Biochemist: The target is Phage-Barnase-EndoU-ColicinE5/D-RelE like nuclease 3 domain-containing protein.

Target sequence: MDNAPLEKMKAVGQYRSIYNELLHINLPCTSIYQSEGLQVHIYKRHPECMQYLSKIPEIISCPDFVGTNSDEPDSIEFVKIYDKNILLAVKLDIDHNYLYVASLFDISQGKIERRLFTGRLKRLLPGALDSL

Starting Fv, with heavy (HC) and light (LC) chains each numbered sequentially: VH: DVQLQESGPSLVKPSQTLSLTCSVTGDSLTNGVMSWIRKFPGNRLEYMGYVNYSGKTLYNPSLKSRISITRDTSKNQYYLDLNSVTTEDTATYYCANLEVDYWGQGTLVTVSA VL: DIVLTQSPATLSVTPGNSVSLSCRASQSVLFFLHWYQQKSHESPRLLIKYTRQLESGIPSRFRGRGRGTRFRLSINSVETEDFGMYFCQQDLRWPLTFGGGTKLEIK

Predicted starting complex, target first:
Amino acid sequence: MDNAPLEKMKAVGQYRSIYNELLHINLPCTSIYQSEGLQVHIYKRHPECMQYLSKIPEIISCPDFVGTNSDEPDSIEFVKIYDKNILLAVKLDIDHNYLYVASLFDISQGKIERRLFTGRLKRLLPGALDSL
Amino acid sequence: DVQLQESGPSLVKPSQTLSLTCSVTGDSLTNGVMSWIRKFPGNRLEYMGYVNYSGKTLYNPSLKSRISITRDTSKNQYYLDLNSVTTEDTATYYCANLEVDYWGQGTLVTVSA
Amino acid sequence: DIVLTQSPATLSVTPGNSVSLSCRASQSVLFFLHWYQQKSHESPRLLIKYTRQLESGIPSRFRGRGRGTRFRLSINSVETEDFGMYFCQQDLRWPLTFGGGTKLEIK
Repeated sequence: MDNAPLEKMKAVGQYRSIYNELLHINLPCTSIYQSEGLQVHIYKRHPECMQYLSKIPEIISCPDFVGTNSDEPDSIEFVKIYDKNILLAVKLDIDHNYLYVASLFDISQGKIERRLFTGRLKRLLPGALDSL
Repeated sequence: DVQLQESGPSLVKPSQTLSLTCSVTGDSLTNGVMSWIRKFPGNRLEYMGYVNYSGKTLYNPSLKSRISITRDTSKNQYYLDLNSVTTEDTATYYCANLEVDYWGQGTLVTVSA
Repeated sequence: DIVLTQSPATLSVTPGNSVSLSCRASQSVLFFLHWYQQKSHESPRLLIKYTRQLESGIPSRFRGRGRGTRFRLSINSVETEDFGMYFCQQDLRWPLTFGGGTKLEIK
């Protein structure tokens, strides 16, 4: 029971087992949370991305790509293409066993291409999450 | 290094079920989906559907309830069933993992009375 | 479904000349557009993924460009091994679709 983090956070999506299968990782298939502080963090670090905060549920539920970051164990990155290419970083809070949105920012198409080439990003085929 | 090979009958009668097997040898596919694609006479390609390594499937709506894609992980085999075939289903059938560009050699299936 | 329209249907060329093949999408596929080559009696082979990324082992005379609804595959100084069918393919929207193909043949 992780009462303290949940009291200041809202659920913004569901981690799906297909992300683990595609990336060969083992994050818990639970809700993903967003803290009240995320808006302030994004405003300070990536103010040009503020309009995409309302897209967080869509980015989680219908990403174009998912990936890992070797410098951040127990994390996942969701990427969705809009006017900007938006990366949503999600991490596991090991102490309280929940997933949370750590950051949201844009990345260049060149970075996406290179990460696809190296295998850091994986294409999530369309319809994979809509199938029942 | 991975090899894909389609097998099954080369001739099927109308109204029967076309059944094909895709056998995978070598290392496991890292991207986790197997696609079925067919090429009609006249060089038109159609993406039929896929199954992923968790067994989840997605089918081209043009095939509706006629198609079934399944797998047997213990045999490293993938299967295509296409029900109620007509002569319009005559094509070369491929299994493929498009993400790493691995294709079977293709098998021609003729639907003829 | 996203319809990919390739033109011309057939392109006759003398080796050494350069060509450009067109692929038009009925709605935007962003950069999710790939090019395949298929020679007689062979399986398709991926040439270019994500509009412009040349696959390993593909000669640099091949180049892709475009975004959204208009894409082109260029072959600089066509060689005899380049003759065959060329297909574009999109994987942005379900169902995945292929173009009708362009046949590249010797003049």

Structural biologist: Every structure and binding effect here is a computational prediction, not a measurement.

Biochemist: Round one is LC E55D, in CDR-L2, where Glu55 has no steady target contact. Is complex formation favoured or disfavoured?

Structural biologist: Favoured, by prediction, so it enters the parent sequence. Asp55 makes no steady contact either, leaving the gain unexplained.

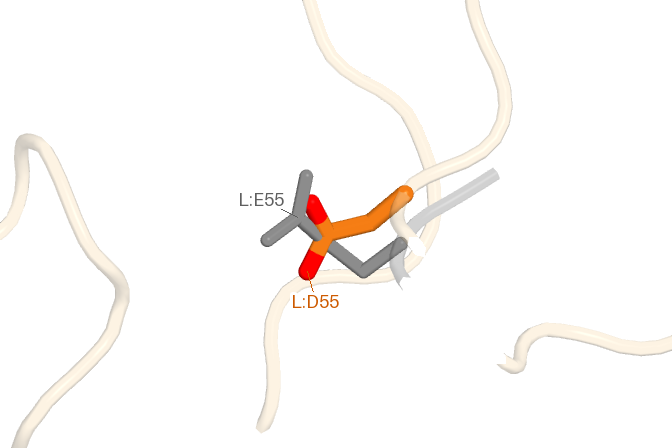
LC E55D, with the old side chain gray and the new orange; target residues, blue in close-ups, are too distant to appear. Here and below, any dashes link polar atoms that lie close in one sampled model; the text goes by what most predictions agree on, which may be fewer bonds.

Biochemist: Round two combines HC N52S, HC G55S and LC F32D. Asn52 grazes target Ile18 and Ala128, Gly55 has no steady contact, and Phe32, in CDR-L1, packs against target Asp64, Phe65, Ile81 and Arg123. What happens to binding?

Structural biologist: Predicted binding deteriorates sharply, and no reliable pose emerges. Putting an acid against a partly hydrophobic patch beside Asp64 could be responsible, though the mutations aren't separated.

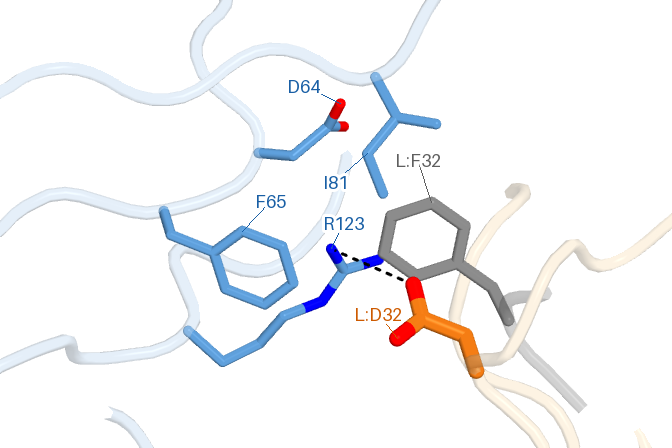
LC F32D with target Asp64, Phe65, Ile81 and Arg123.

Biochemist: LC Tyr50, in CDR-L2, rests on target Phe65 and Leu116. Does Y50W raise binding?

Structural biologist: No, it lowers predicted binding. Trp50 keeps both contacts and adds target Arg123, while LC Gln53 shifts its packing from target Glu113 to Phe117. The larger ring may displace its neighbours.

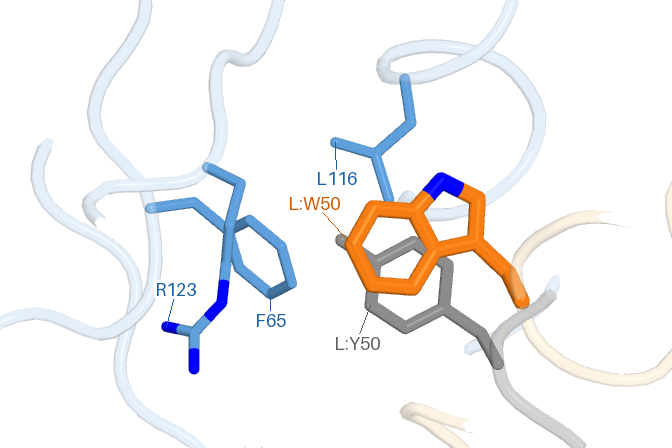
LC Y50W with target Phe65, Leu116 and Arg123.

Biochemist: Next come HC G55L, LC F31R and LC F32I. Gly55 lacks steady contacts, Phe31 lies against target Ile81 and Gln109, and Phe32 covers the patch around target Phe65. Better or worse than the parent sequence?

Structural biologist: Far worse in the prediction, with no trustworthy pose. Removing both aromatic rings plausibly undermines the packing around target Ile81, but the HC mutation may contribute.

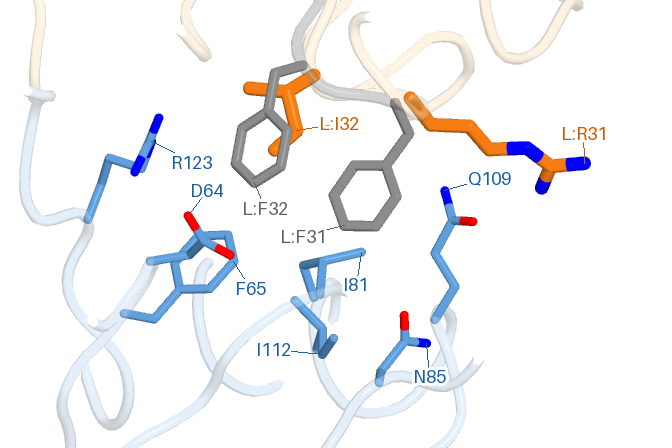
LC F32I and F31R, overlaid on the parent sequence's pose, with target Asp64, Phe65, Ile81, Asn85, Gln109, Ile112 and Arg123.

Biochemist: Take HC Y53P, LC Q53T and LC L92K. Tyr53 packs on target Ile18 and Leu22, Gln53 touches target Glu113 and hydrogen-bonds to its backbone, and Leu92 brushes target Asp64, Arg123 and Pro126. Are they tolerated without loss of affinity?

Structural biologist: Yes, predicted affinity even improves, and all three join the parent sequence. Thr53 packs against and hydrogen-bonds to Glu113, LC Tyr50 gains a backbone hydrogen bond to target Gln109, and LC Trp94 meets Pro126. These may outweigh Pro53 losing contact, HC Tyr50 losing hydrogen bonds, and Lys92 sitting near target Lys80, a like charge. No single mutation can be credited.

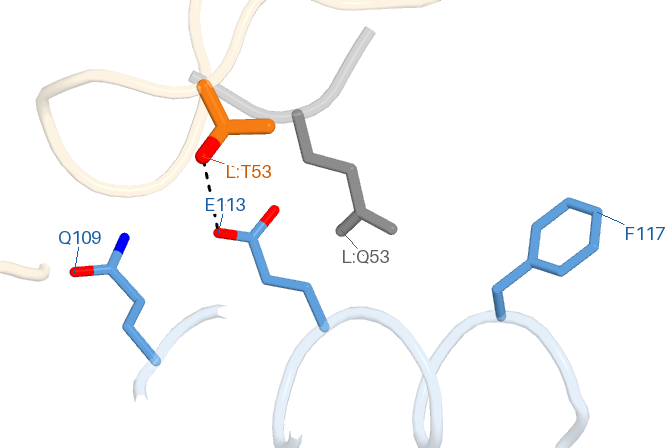
LC Q53T with target Gln109, Glu113 and Phe117.

Biochemist: LC Asp91, in CDR-L3, makes a salt bridge and a backbone hydrogen bond with target Arg123. Does D91Y favour the complex?

Structural biologist: It is strongly disfavoured in the model. Tyr91 keeps the hydrogen bond and packs on target Arg123 and Leu125, but that apparently cannot replace the charge pair.

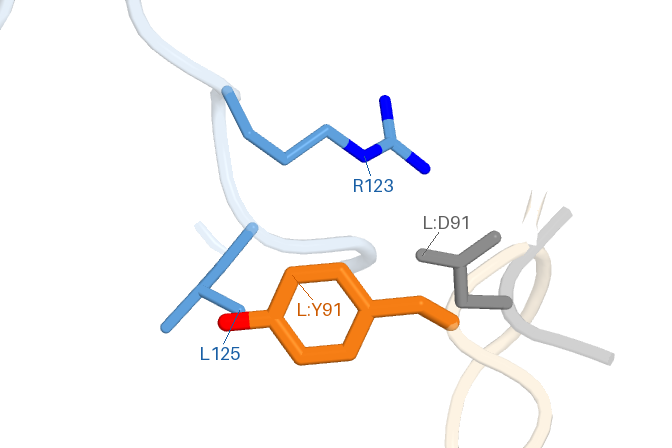
LC D91Y with target Arg123 and Leu125.

Biochemist: And what happens when that salt-bridging aspartate loses its side chain, in LC D91G?

Structural biologist: Predicted binding deteriorates, though less than with tyrosine. Again the backbone hydrogen bond survives and the salt bridge goes. Together these suggest the carboxylate matters, with bulk perhaps an extra burden.

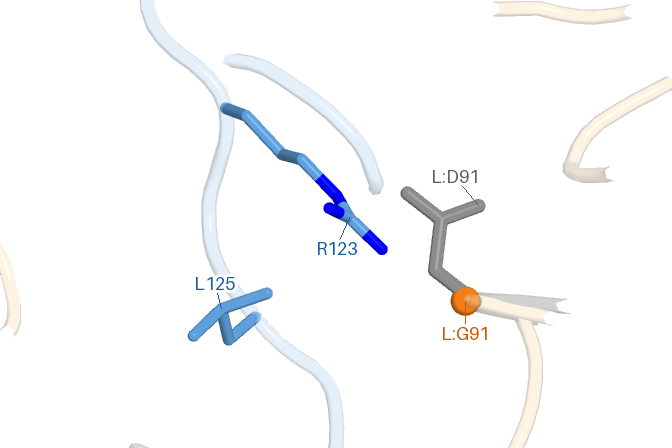
LC D91G with target Arg123 and Leu125.

Biochemist: Does LC F32M, replacing the ring against target Asp64, Phe65, Ile81 and Arg123, raise binding?

Structural biologist: It lowers predicted binding. Met32 misses Ile81, and LC Thr53 loses its hold on target Glu113. With this position isolated, hydrophobicity alone looks insufficient; the flat ring probably fits better.

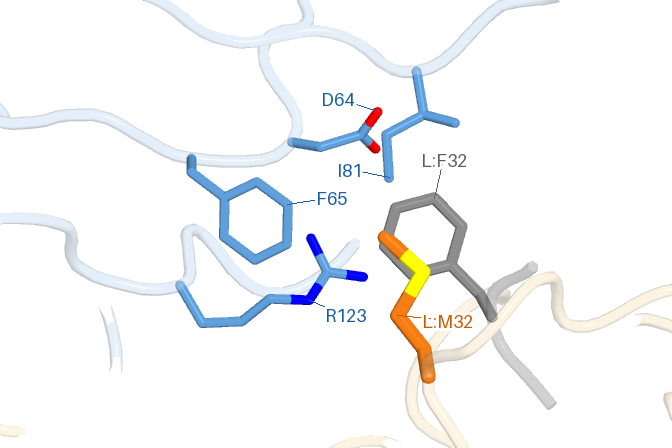
LC F32M with target Asp64, Phe65, Ile81 and Arg123.

Biochemist: HC Leu58, in CDR-H2, packs on target Gly127. Would L58V bind better or worse?

Structural biologist: Better, by prediction, and it joins the parent sequence. Val58 still touches Gly127, while HC Tyr50 regains hydrogen bonds to the backbone of target Pro126 and Ala128. The shorter side chain may let that loop settle closer.

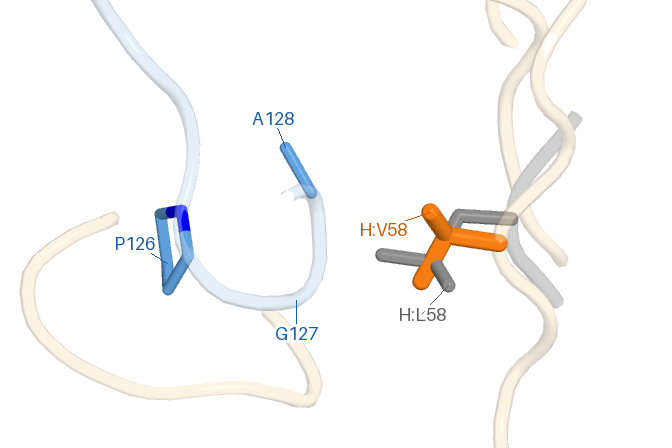
HC L58V with target Pro126, Gly127 and Ala128.

Biochemist: Now HC P53R, LC L30Y and LC F32G. Pro53 has no steady contact, while Leu30 and Phe32 both touch target Ile81, the ring covering its usual patch. Is affinity preserved?

Structural biologist: No, much predicted affinity is lost. Arg53 only skims target Glu21 and Leu22, and Tyr30 adds target Tyr82, but Gly32 loses all steady contact. The missing ring is my suspect, consistent with F32M, although it isn't isolated here.

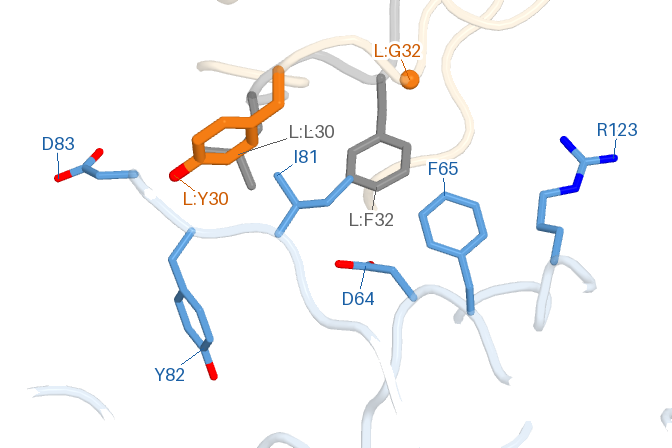
LC L30Y and F32G with target Asp64, Phe65, Ile81, Tyr82, Asp83 and Arg123.

Biochemist: LC Arg52, in CDR-L2, now only grazes target Gln109 and Gly110. Is the complex favoured or disfavoured by R52Y?

Structural biologist: Neither; predicted formation is about the same, so Arg52 stays. Tyr52 packs on Gln109, apparently too peripheral a contact to help.

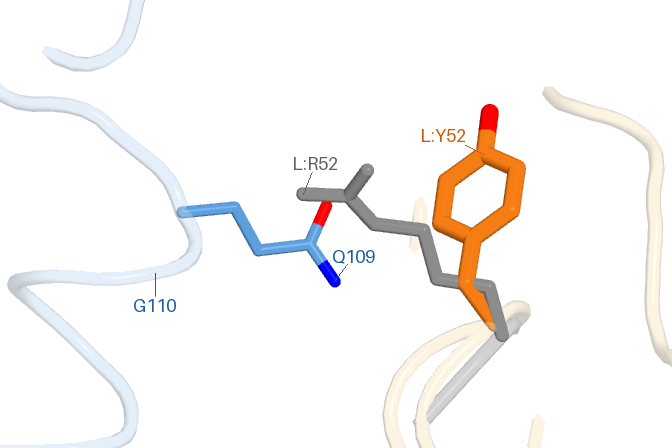
LC R52Y with target Gln109 and Gly110.

Biochemist: LC Lys92 sits near the positive charge of target Lys80. What happens with K92S?

Structural biologist: Predicted binding stays level, and Lys92 is kept. Ser92 removes the like-charge pairing and just brushes target Arg123 and Pro126, so the repulsion probably costs little.

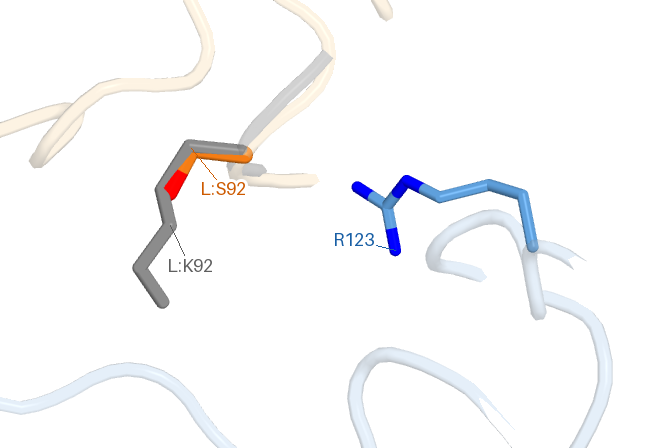
LC K92S with target Arg123.

Biochemist: Consider HC P53Y, HC S54F and LC R93N. Pro53 lacks steady contacts, Ser54 touches and hydrogen-bonds to target Glu21, and Arg93 grazes target Pro126. Do they raise binding?

Structural biologist: No, predicted binding is flat, and the parent sequence stands. Tyr53 packs on target Leu22 and Phe54 on target Ile18, while Asn93 still grazes Pro126. New hydrophobic packing may simply offset the lost hydrogen bond.

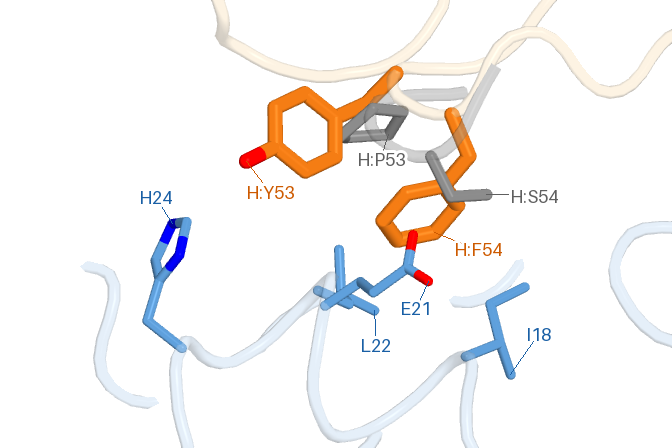
HC S54F and P53Y with target Ile18, Glu21, Leu22 and His24.

Biochemist: Then HC P53A, LC T53I and LC L96I. Pro53 is out of steady contact, Thr53 packs on and hydrogen-bonds to target Glu113, and Leu96 rests on target Pro126. Better or worse?

Structural biologist: Worse than the parent sequence, as modelled. Ala53 also lacks steady contact, Ile53 keeps the packing but has no hydroxyl to bond with, and Ile96 loses Pro126. Either loss could account for it.

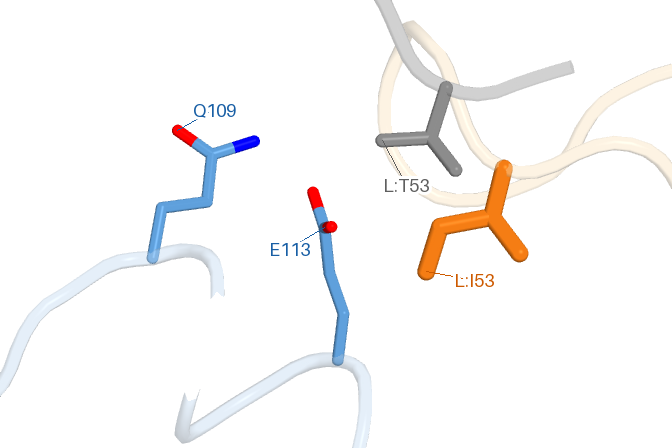
LC T53I with target Gln109 and Glu113.

Biochemist: What about HC K56L, LC F31G and LC K92G? Lys56 has no steady contact, Phe31 packs on target Ile81 and Gln109, and Lys92 neighbours target Lys80. Are they tolerated?

Structural biologist: No, predicted affinity drops steeply. Leu56 reaches target Ala128 and Leu132, but Gly31 loses its contacts and Gly92 merely skims target Pro126. Since serine is tolerated at LC 92, I suspect losing Phe31, without being able to prove it.

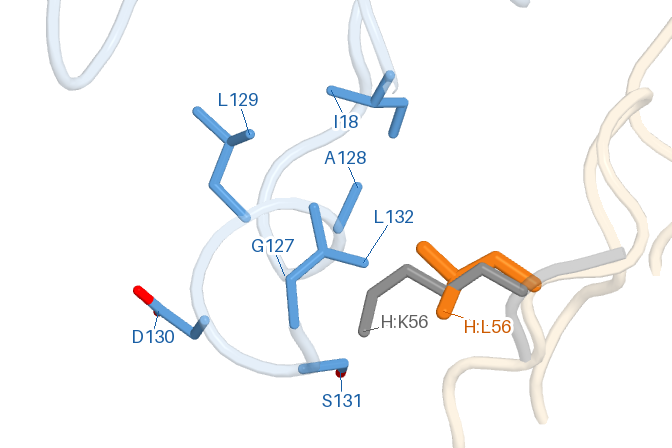
HC K56L with target Ile18 and the stretch from Gly127 to Leu132.

Biochemist: Which design comes out best, and what does this target want?

Structural biologist: The parent sequence carrying HC Y53P and L58V with LC Q53T, E55D and L92K, predicted to bind far better than the start: VH: DVQLQESGPSLVKPSQTLSLTCSVTGDSLTNGVMSWIRKFPGNRLEYMGYVNPSGKTVYNPSLKSRISITRDTSKNQYYLDLNSVTTEDTATYYCANLEVDYWGQGTLVTVSA VL: DIVLTQSPATLSVTPGNSVSLSCRASQSVLFFLHWYQQKSHESPRLLIKYTRTLDSGIPSRFRGRGRGTRFRLSINSVETEDFGMYFCQQDKRWPLTFGGGTKLEIK

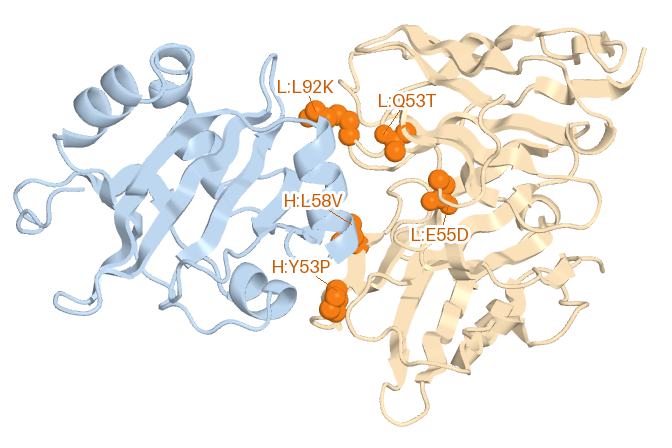
The final complex, target pale blue and binder pale orange, with side chains that differ from the start as orange spheres.

Structural biologist: The predictions favour phenylalanine at LC 32 against target Phe65 and Ile81, and aspartate at LC 91 paired with target Arg123. They prefer tyrosine to tryptophan at LC 50, against target Phe65 and Leu116. Grouped mutations suggest, less firmly, keeping LC Phe31 on target Ile81, a small hydrogen-bonding side chain at LC 53 for target Glu113, and LC Leu96 on target Pro126.

Along the target's Leu125 to Ala128 loop, they favour compact valine at HC 58, with HC Tyr50 bonding to the loop's backbone. Aspartate is preferred at LC 55 for unclear reasons, while LC 52 and 92 have some latitude. Avoid stripping the CDR-L1 rings, neutralising LC Asp91, or assuming that a bigger side chain with extra contacts will improve predicted binding.